Student: The target is a metalloregulator ArsR/SmtB family transcription factor from Streptomyces.

Target sequence: MATFFRALADPTRLKLLEFILGGERTTAECVTHAQISQPRVSVHLSCLTDCGYVTARRDGRRLLYSVGDPRVADLVLLARALAADNATLTCCPRIDPASPQGDDSR

Starting antibody Fv: VH: QVQLVQSGAEVKKPGSSVKVSCKASGGTLEYYVVSWVRQAPGQGLEWMGGITLTNGKTNYAQKFQGRVTITADESSAYMELSSLRSEDTAVYYCATALWIHGRPYMFYWGQGTLVTVSS VL: DIQMTQSPSTLSASVGDRVTITCRASQNIDDDVAWYQQKPGKAPNLLIYKADTLQTGVPSRFSGSGSGTEFTLTISSLQPDDLATYYCQQVYAGYTFGQGTKVEVK

Predicted starting complex, target first:
């Protein structure tokens, strides 16, 4: 279970998962959305696939990514609601040494 | 779970328009396709159209092309049907679809809105 | 447009009976089929997606099968709570519903 949740702790990987929740996406679309290199996007997509957050199918020469289980959408939406409700709390500093307070959102 | 709450019943005259709203509670519509489905009394379900919220793209059933307009924001969707006729009397549902294996399945439905068209 | 033809239009069965509803597509739609239950006076409720996958919270007496053009919803042991109209739907290209099957419990 911890590894499953750790897959969502990367901001880029979470951004890609949310993008894929909104529709079926090619690798190229994911690259454009994440604005990082294709090799880095491919690593993130492989991680999401290996953890069961997304599935891939082949369409000719390209891969198309989508969510395979609707509970992934439920998980992400619930987490967003909880995070929004608690946005004023100081998050644990030990999780991110570079983020001392977690209260700098405006 | 997303919960969808629709606007109340309406009585309309032929030739007028109706706008039905659908509001998400307990979540956002951001990742969804919001579809509108109607059901005339004693009849089956009929898909009217939908909007994909990530890009604002609409898709309409051919039967309603030119009479239906679907719009949305992050928490609400709207369906407007113009040039109403008596045969447009129906219950109008909003439903949210998730993209599962690249196809949009309708997981969450509103309670329905009765629209009655009579002189 | 892809047509979905449902049979039977109405059926009546006793509690405990095995009930089978068939849906046929006018073309190959892979397994891109959903099944809905609509109780009198209520909104439809998703039972099955992707031809054979039960939605969360749906009783295990419901099952779906089929691929290509022929699809089946089965209730292994009919219960009084299963009094409803059942609809198939294709999501391959557009969102065409079958005409519905009204299930009456004796």
């Amino acid at each position: 279970m911890a590894t499953f949740f750790r897959a969502l702790a990367d901001p880029t990987r979470l951004k890609l998962l949310e993008f894929i929740l909104g529709g079926e996406r090619t690798t190229a679309e994911c690259v454009t959305h994440a604005q990082i290199s294709q090799p880095r996007v491919s690593v993130h997509l492989s991680c999401l696939t290996d953890c069961g957050y997304v599935t891939a199918r082949r369409d000719g020469r390209r891969l198309l990514y989508s969510v395979g289980d609707p509970r992934v959408a439920d998980l992400v939406l619930l987490a967003r609601a909880l995070a929004a409700d608690n946005a004023t709390l100081t998050c644990c500093p030990r999780i991110d040494p570079a983020s001392p307070q977690g209260d700098d959102s405006r | 779970q997303v919960q969808l709450v629709q606007s109340g019943a309406e009585v309309k005259k032929p030739g007028s328009s109706v706008k039905v709203s659908c509001k998400a509670s307990g979540g956002t519509l951001e990742y969804y396709v919001v579809s509108w489905v109607r059901q005339a009394p004693g009849q089956g379900l009929e898909w009217m159209g939908g909007i994909t919220l990530t890009n604002g793209k609409t898709n309409y059933a051919q039967k309603f092309q030119g009479r239906v307009t679907i719009t949305a924001d992050e928490s609400s969707a709207y369906m407007e049907l113009s040039s109403l006729r008596s045969e447009d009397t129906a219950v109008y549902y909003c439903a949210t679809a998730l993209w599962i294996h690249g196809r949009p399945y309708m997981f969450y439905w509103g309670q329905g809105t009765l629209v009655t068209v009579s002189s | 447009d892809i047509q979905m033809t449902q049979s039977p239009s109405t059926l009546s069965a006793s509690v405990g009976d095995r009930v089978t509803i068939t849906c046929r597509a006018s073309q190959n739609i892979d397994d891109d089929v959903a099944w809905y239950q609509q109780k009198p006076g209520k909104a439809p409720n998703l039972l099955i997606y992707k031809a054979d996958t039960l939605q969360t919270g749906v009783p295990s007496r419901f099952s779906g099968s089929g691929s290509g053009t022929e699809f089946t919803l089965t209730i292994s042991s009919l219960q009084p709570d299963d009094l409803a109209t059942y609809y198939c739907q294709q999501v391959y290209a557009g969102y065409t519903f079958g005409q519905g099957t009204k299930v009456e419990v004796k």

The structures and binding outcomes here all come from computational prediction, not measurement.

Quick check on the first trial, HC N55D/LC G94L, numbering sequentially along each chain: gain, loss, or wash?

Tutor: A predicted gain, so this becomes the template. HC 55 in CDR-H2 and LC 94 in CDR-L3 make no steady contact with the target before or after, so the contacts don't explain the improvement.

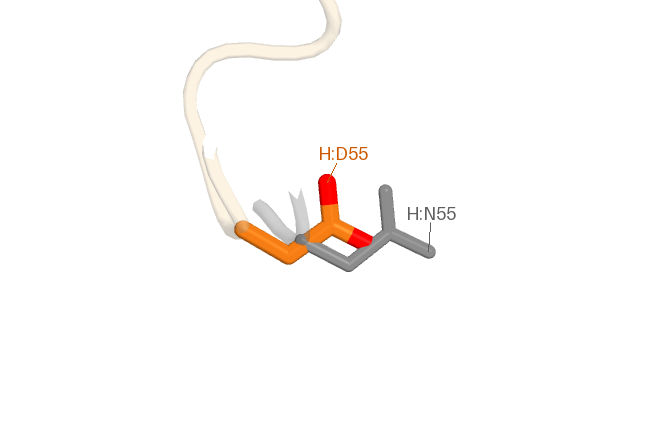
HC N55D has no target residue near enough to draw; in the close-ups, old side chains are gray, new ones orange and target residues blue. Throughout, dashed lines are the polar contacts of just the one model drawn; a bond that most other predictions lack is treated as absent in the text.

Student: Could you say whether HC Y108D/LC Y49T is favourable for binding?

Tutor: It is predicted to be strongly unfavourable. HC Y108 in CDR-H3 loses its hydrogen bond to target D74, and framework residue LC Y49 loses its packing against target P70. HC Y31 also leaves target R80. Aspartate is probably too short to replace the tyrosine, and its charge would repel target D74.

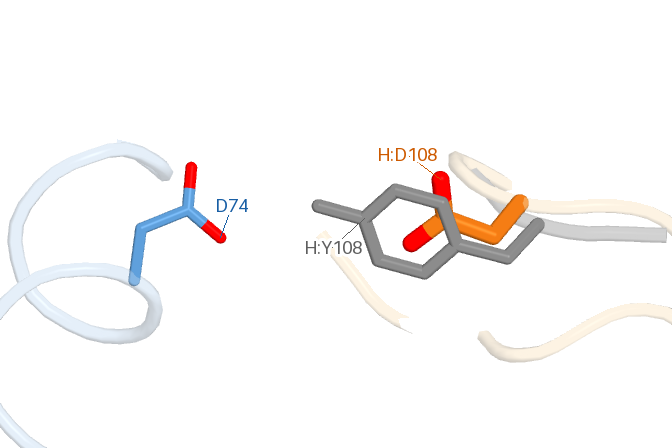
HC Y108D is shown with target D74.

Student: Describe how HC Y31L/I100L binds compared with the template.

Tutor: Far more weakly, in the prediction. HC Y31 in CDR-H1 lies against target E18, L21, L77 and R80 and hydrogen-bonds to R80, whereas leucine only grazes that patch. At HC 100 in CDR-H3, leucine keeps isoleucine's contacts with target V67, G68 and P70. That points to the missing tyrosine, with its broad ring and hydroxyl, as the likelier cause.

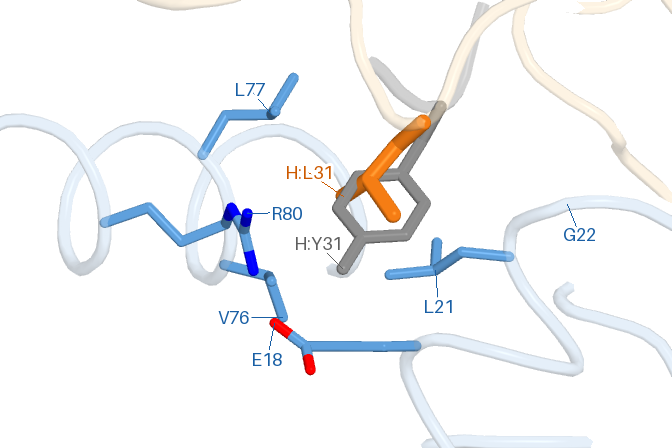
HC Y31L is shown with target E18, L21, G22, V76, L77 and R80.

Student: Does HC Y32L/G102Q lose affinity?

Tutor: Yes, a great deal of predicted affinity is lost. HC Y32 in CDR-H1 rests on target L77, but leucine has no steady contact. In CDR-H3, glutamine trades the backbone hydrogen bond from HC G102 to target S66 for packing and a hydrogen bond with target R57. HC Y31 also loses its hold on target L21, L77 and R80, suggesting a wider shift.

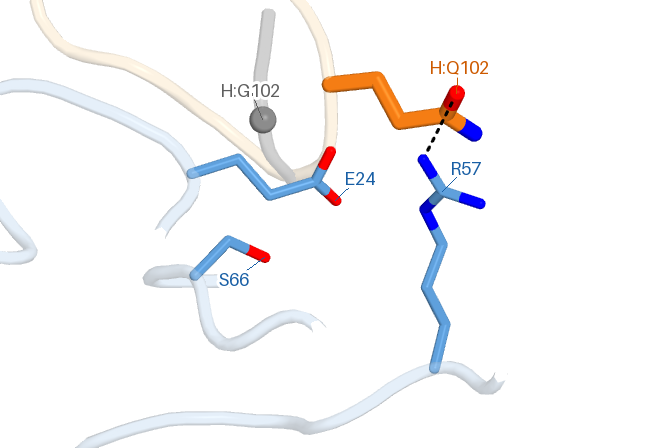
HC G102Q is shown with target E24, R57 and S66.

Student: Briefly: HC G26L/T54S and binding?

Tutor: Essentially no predicted effect, so the template stays. HC G26 in CDR-H1 only brushes target A81, and leucine finds no lasting partner. In CDR-H2, HC T54 skims target G22 and R25, while serine sits against G22 and hydrogen-bonds to its backbone, without a net benefit for the pair.

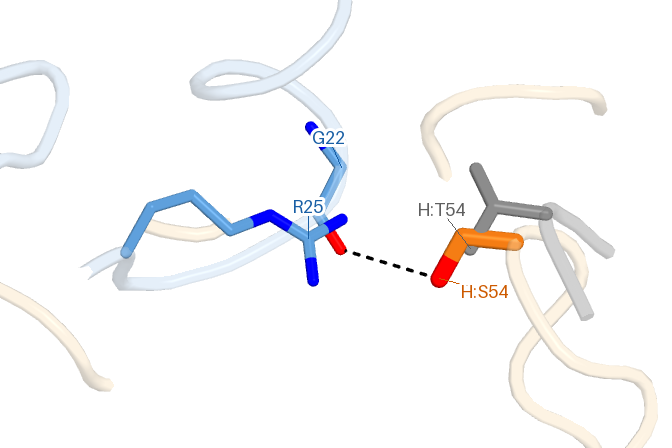
HC T54S is shown with target G22 and R25.

Student: Does HC Y31D/L98G help or hurt?

Tutor: It hurts badly in the prediction, which cannot settle on a reliable binding pose. The changes remove the HC Y31 ring and the CDR-H3 leucine that touches target A73. Losing both nonpolar surfaces, and perhaps bringing an acid near target E18, could explain it.

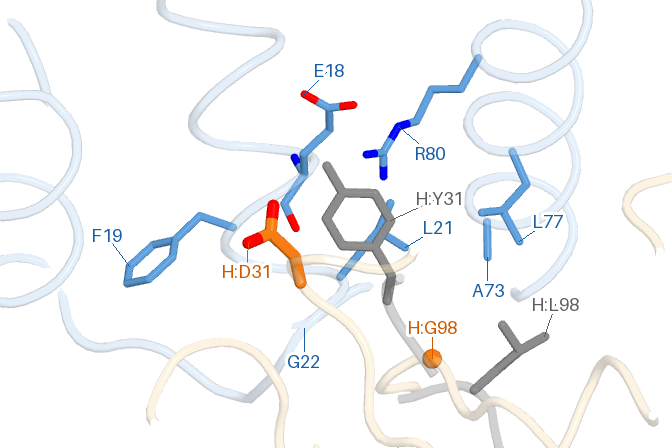
HC Y31D/L98G is shown with target E18, F19, L21, G22, A73, L77 and R80.

Student: Quick check on HC Y32L/G102S: gain, loss, or wash?

Tutor: A predicted loss. HC L32 leaves target L77 and just grazes G22. HC S102 hydrogen-bonds to target E24 and R57 in place of S66, and HC Y31 again slips from target L21, L77 and R80. The setback is smaller than with HC Y32L/G102Q, suggesting that a small side chain fits better at HC 102.

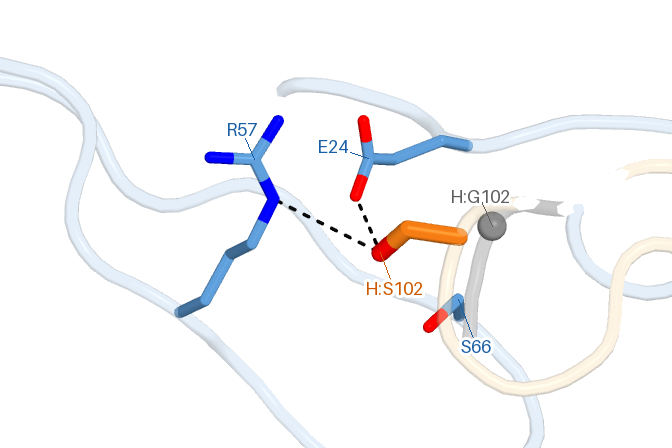
HC G102S is shown with target E24, R57 and S66.

Student: Is HC H101F/G102R a favourable change?

Tutor: No, it is predicted to be unfavourable. Phenylalanine keeps the CDR-H3 backbone pairing with target V67 and still touches G68, but lacks histidine's hydrogen bond to the G68 backbone. HC R102 gives up the bond to target S66 and lies against E24 and R57, where positive charge close to R57 may be costly.

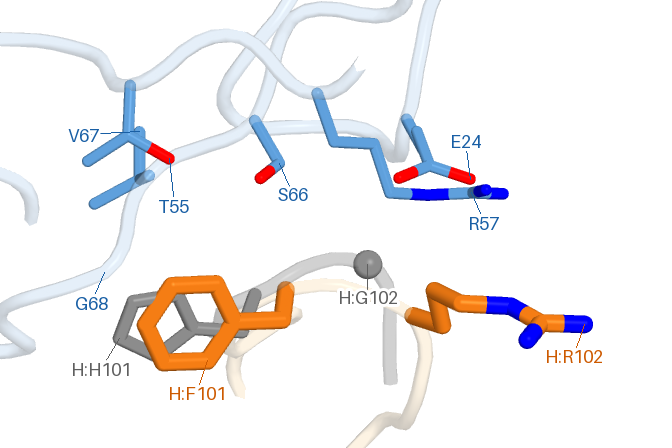
HC H101F/G102R is shown with target E24, T55, R57, S66, V67 and G68.

Student: Describe how HC E30D/Y31N binds relative to the template.

Tutor: It is modelled to bind much more weakly. HC E30 in CDR-H1 forms a salt bridge with target R80, which the shorter aspartate scarcely reaches. HC N31 only skims target E18, F19, G22 and R25, and HC Y32 comes off target L77. A small polar residue seems a poor substitute for tyrosine on this partly hydrophobic surface.

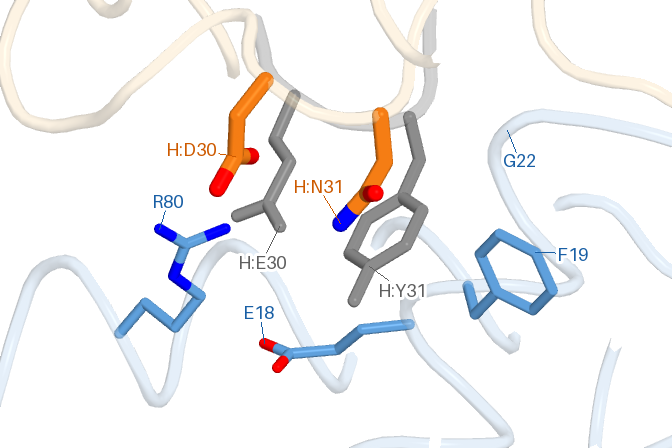
HC E30D/Y31N is shown with target E18, F19, G22 and R80, the old binder laid onto the new pose.

Student: Does HC Y31H/L98V lose affinity?

Tutor: Yes, predicted affinity falls. HC V98 still touches target A73, but of tyrosine's partners HC H31 keeps only target E18. The salt bridge from HC E30 to target R80 also goes. Histidine's smaller, more polar ring apparently cannot cover the target's leucines.

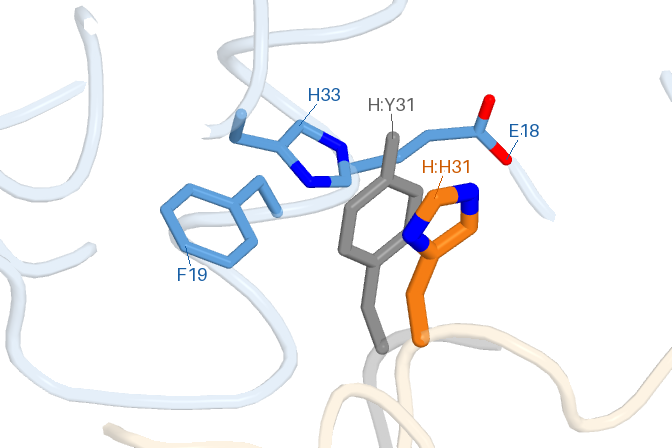
HC Y31H is shown with target E18, F19 and H33, the old binder laid onto the new pose.

Student: Briefly: HC G26N/LC Y49T and binding?

Tutor: The pair impairs predicted binding. HC N26 has no steady contact, and LC T49 again misses target P70. HC H101 loses target G68 and HC Y31 loses target R80, despite some new contacts elsewhere. Aromatic rings stack well on proline, so LC Y49T is a plausible cause, though it is not isolated here.

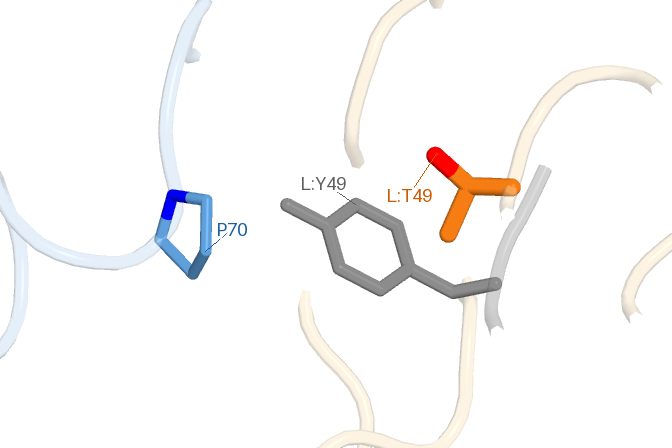
LC Y49T is shown with target P70.

Student: Does HC Y32A/L98F help or hurt?

Tutor: It is predicted to hurt. HC A32 cannot reach target L77. HC F98 keeps target A73 and extends to L77, which HC V2 now touches too. Covering that leucine from other positions does not seem to replace HC Y32.

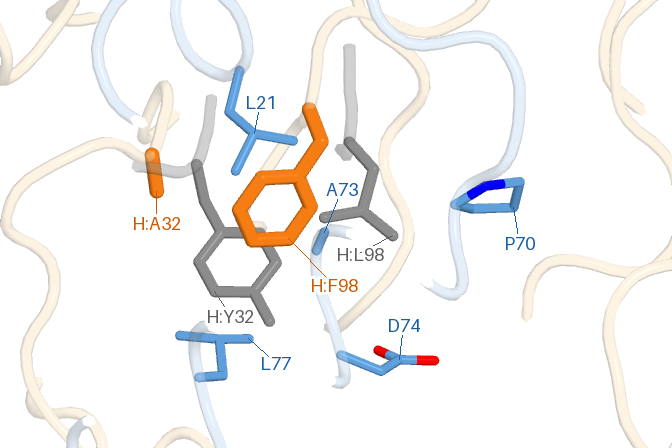
HC Y32A/L98F is shown with target L21, P70, A73, D74 and L77.

Student: Quick check on HC E30R/F107L: gain, loss, or wash?

Tutor: A predicted gain, and the new template. HC R30 replaces the salt bridge to target R80 with a like charge nearby, while HC L107 in CDR-H3 keeps phenylalanine's contact with target P70. HC Y31 gives up target R80 and gains V76, HC L98 gains target V67, and HC T54 bonds to the target G22 backbone as HC W99 lets go of it. Better nonpolar packing may outweigh the repulsion, but neither change can be credited alone.

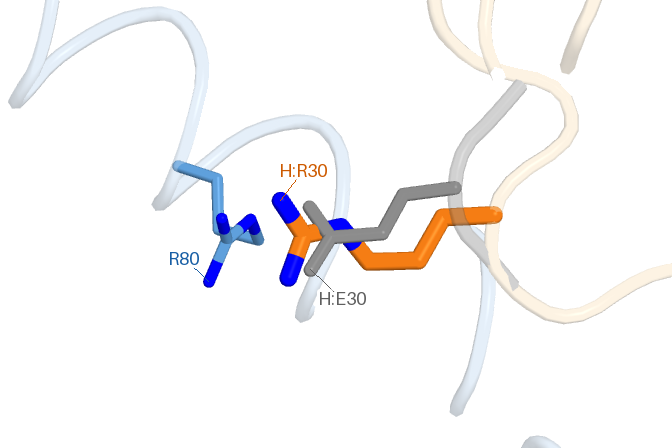
HC E30R is shown with target R80.

Student: Could you say whether HC T54S/P104L is favourable?

Tutor: Yes, it is predicted to be favourable, and it becomes the template. HC S54 keeps threonine's contacts with target G22 and adds a hydrogen bond to R25. HC 104 has no steady contact either way, but replacing proline may let CDR-H3 resettle: HC W99 now pairs backbones with target V67, while HC I100 leaves G68. LC T56 also reaches target R71. HC T54S was part of a neutral pair earlier, so the serine may not explain this gain.

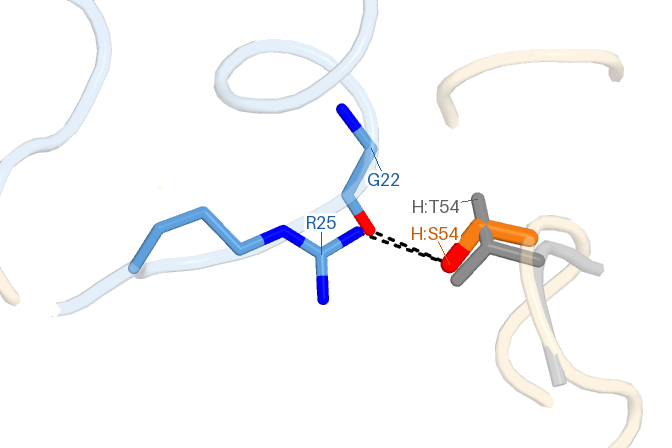
HC T54S is shown with target G22 and R25.

Student: Describe how HC R30N/L98Q binds compared with the template.

Tutor: Far more weakly, by prediction. HC R30 now lies against target R80, whereas asparagine only brushes G22. HC L98 nestles among target V67, P70 and A73, and glutamine exchanges that packing for a hydrogen bond to the target L21 backbone. A polar amide probably suits this hydrophobic spot poorly.

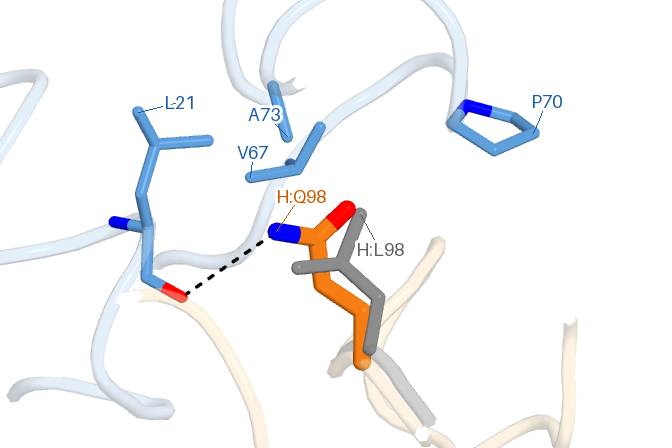
HC L98Q is shown with target L21, V67, P70 and A73.

Student: Does HC Y31R/Y108K lose affinity?

Tutor: Yes, the predicted loss is large, and no dependable pose emerges. In the template, HC Y31 hydrogen-bonds to target E18 and covers L21, V76 and L77, while HC Y108 bonds to target D74. Positive charges might seem to suit those acids, but flexible charged chains probably cannot reproduce the rings' fit.

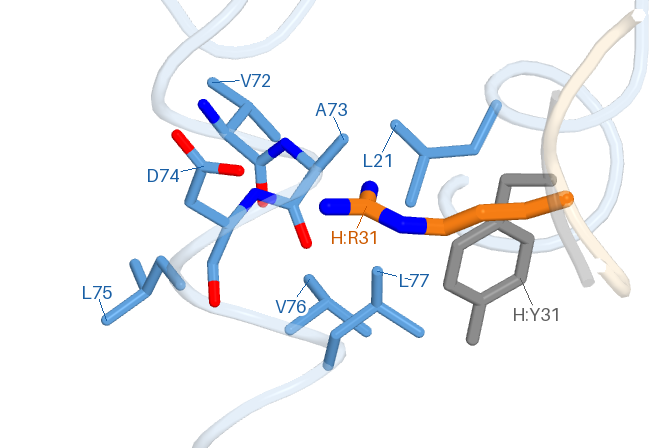
HC Y31R, laid onto the template's pose, is shown with target L21, V72, A73, D74, L75, V76 and L77.

Student: Briefly: HC L53P/LC A93S and binding?

Tutor: Predicted binding is impaired. Neither HC 53 in CDR-H2 nor LC 93 in CDR-L3 has a steady target contact before or after. However, HC S54 loses target G22 and HC R30 stops packing against target R80, although HC D55 gains a salt bridge to target R25. Proline may reshape CDR-H2 and displace the neighbouring serine.

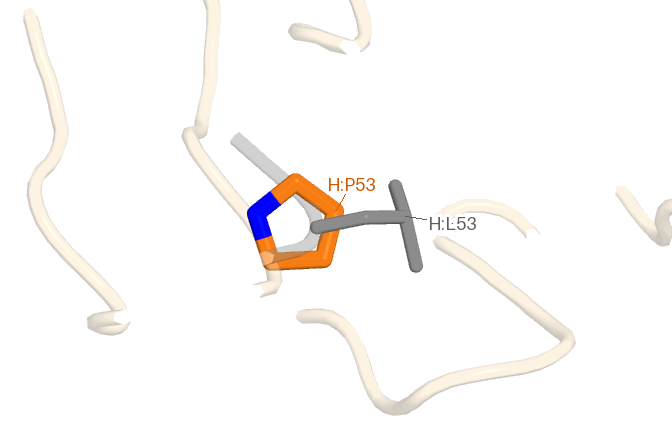
HC L53P is shown with no target residue near enough to draw.

Student: Does HC L98Q/H101P help or hurt?

Tutor: It is predicted to hurt severely, leaving no trustworthy pose. Besides the hydrophobic HC L98, it removes HC H101, which touches target T55 and G68 and hydrogen-bonds along S66, V67 and G68. Proline has no backbone NH and restricts the loop's shape, so it could disrupt that pairing with the target's strand.

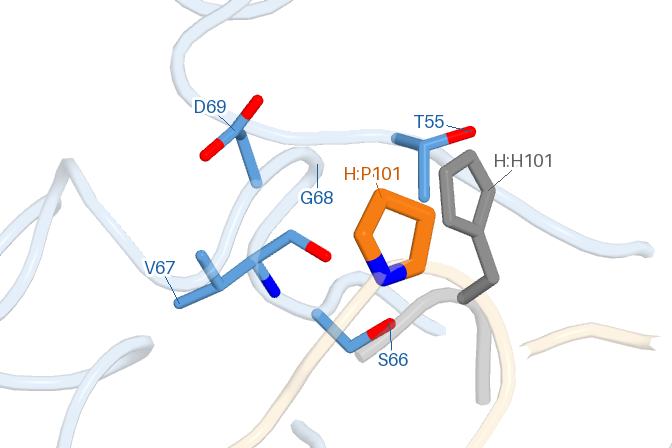
HC H101P, laid onto the template's pose, is shown with target T55, S66, V67, G68 and D69.

Student: Which design comes out best overall?

Tutor: The one carrying HC E30R/T54S/N55D/P104L/F107L and LC G94L. It is predicted to bind far better than the start, with a confidently modelled interface.

Its sequence is: VH: QVQLVQSGAEVKKPGSSVKVSCKASGGTLRYYVVSWVRQAPGQGLEWMGGITLSDGKTNYAQKFQGRVTITADESSAYMELSSLRSEDTAVYYCATALWIHGRLYMLYWGQGTLVTVSS VL: DIQMTQSPSTLSASVGDRVTITCRASQNIDDDVAWYQQKPGKAPNLLIYKADTLQTGVPSRFSGSGSGTEFTLTISSLQPDDLATYYCQQVYALYTFGQGTKVEVK

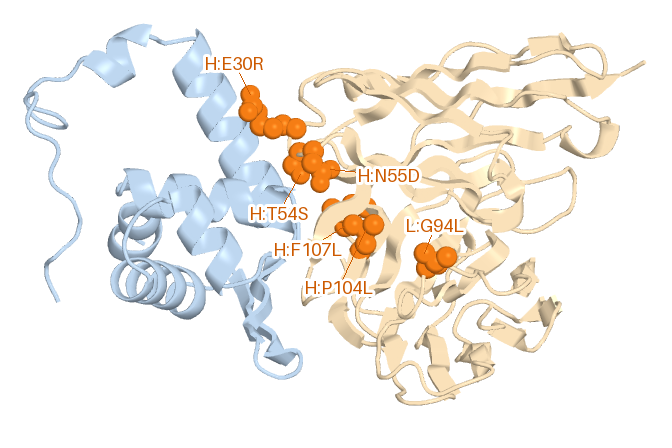
The final complex shows the target in pale blue, the binder in pale orange, and side chains that differ from the start as orange spheres.

Student: What does this target want from a binder?

Tutor: The predictions favour aromatic and nonpolar cover for its helices, though every change came paired, so individual roles are inferred. Tyrosine at HC 31 spans target E18, L21, V76 and L77, and every variant replacing it fares worse. HC Y32 covers target A73 and L77, and HC L98 fits among target V67, P70 and A73. Target P70 is surrounded by HC I100, HC L107 and LC Y49, while HC Y108 supplies a hydrogen bond to target D74.

Along the target's strand at S66 and V67, the predictions favour backbone hydrogen bonds from HC W99, H101 and G102, with histidine also bonding to target G68. A small hydroxyl side chain at HC 54 suits target G22 and R25. A salt bridge to target R80 appears dispensable.

They argue against shrinking or charging the contact tyrosines, putting glutamine or glycine at HC 98, adding bulk at HC 102, and placing proline at HC 53 or HC 101. New polar contacts repeatedly fail to make up for lost packing in these models.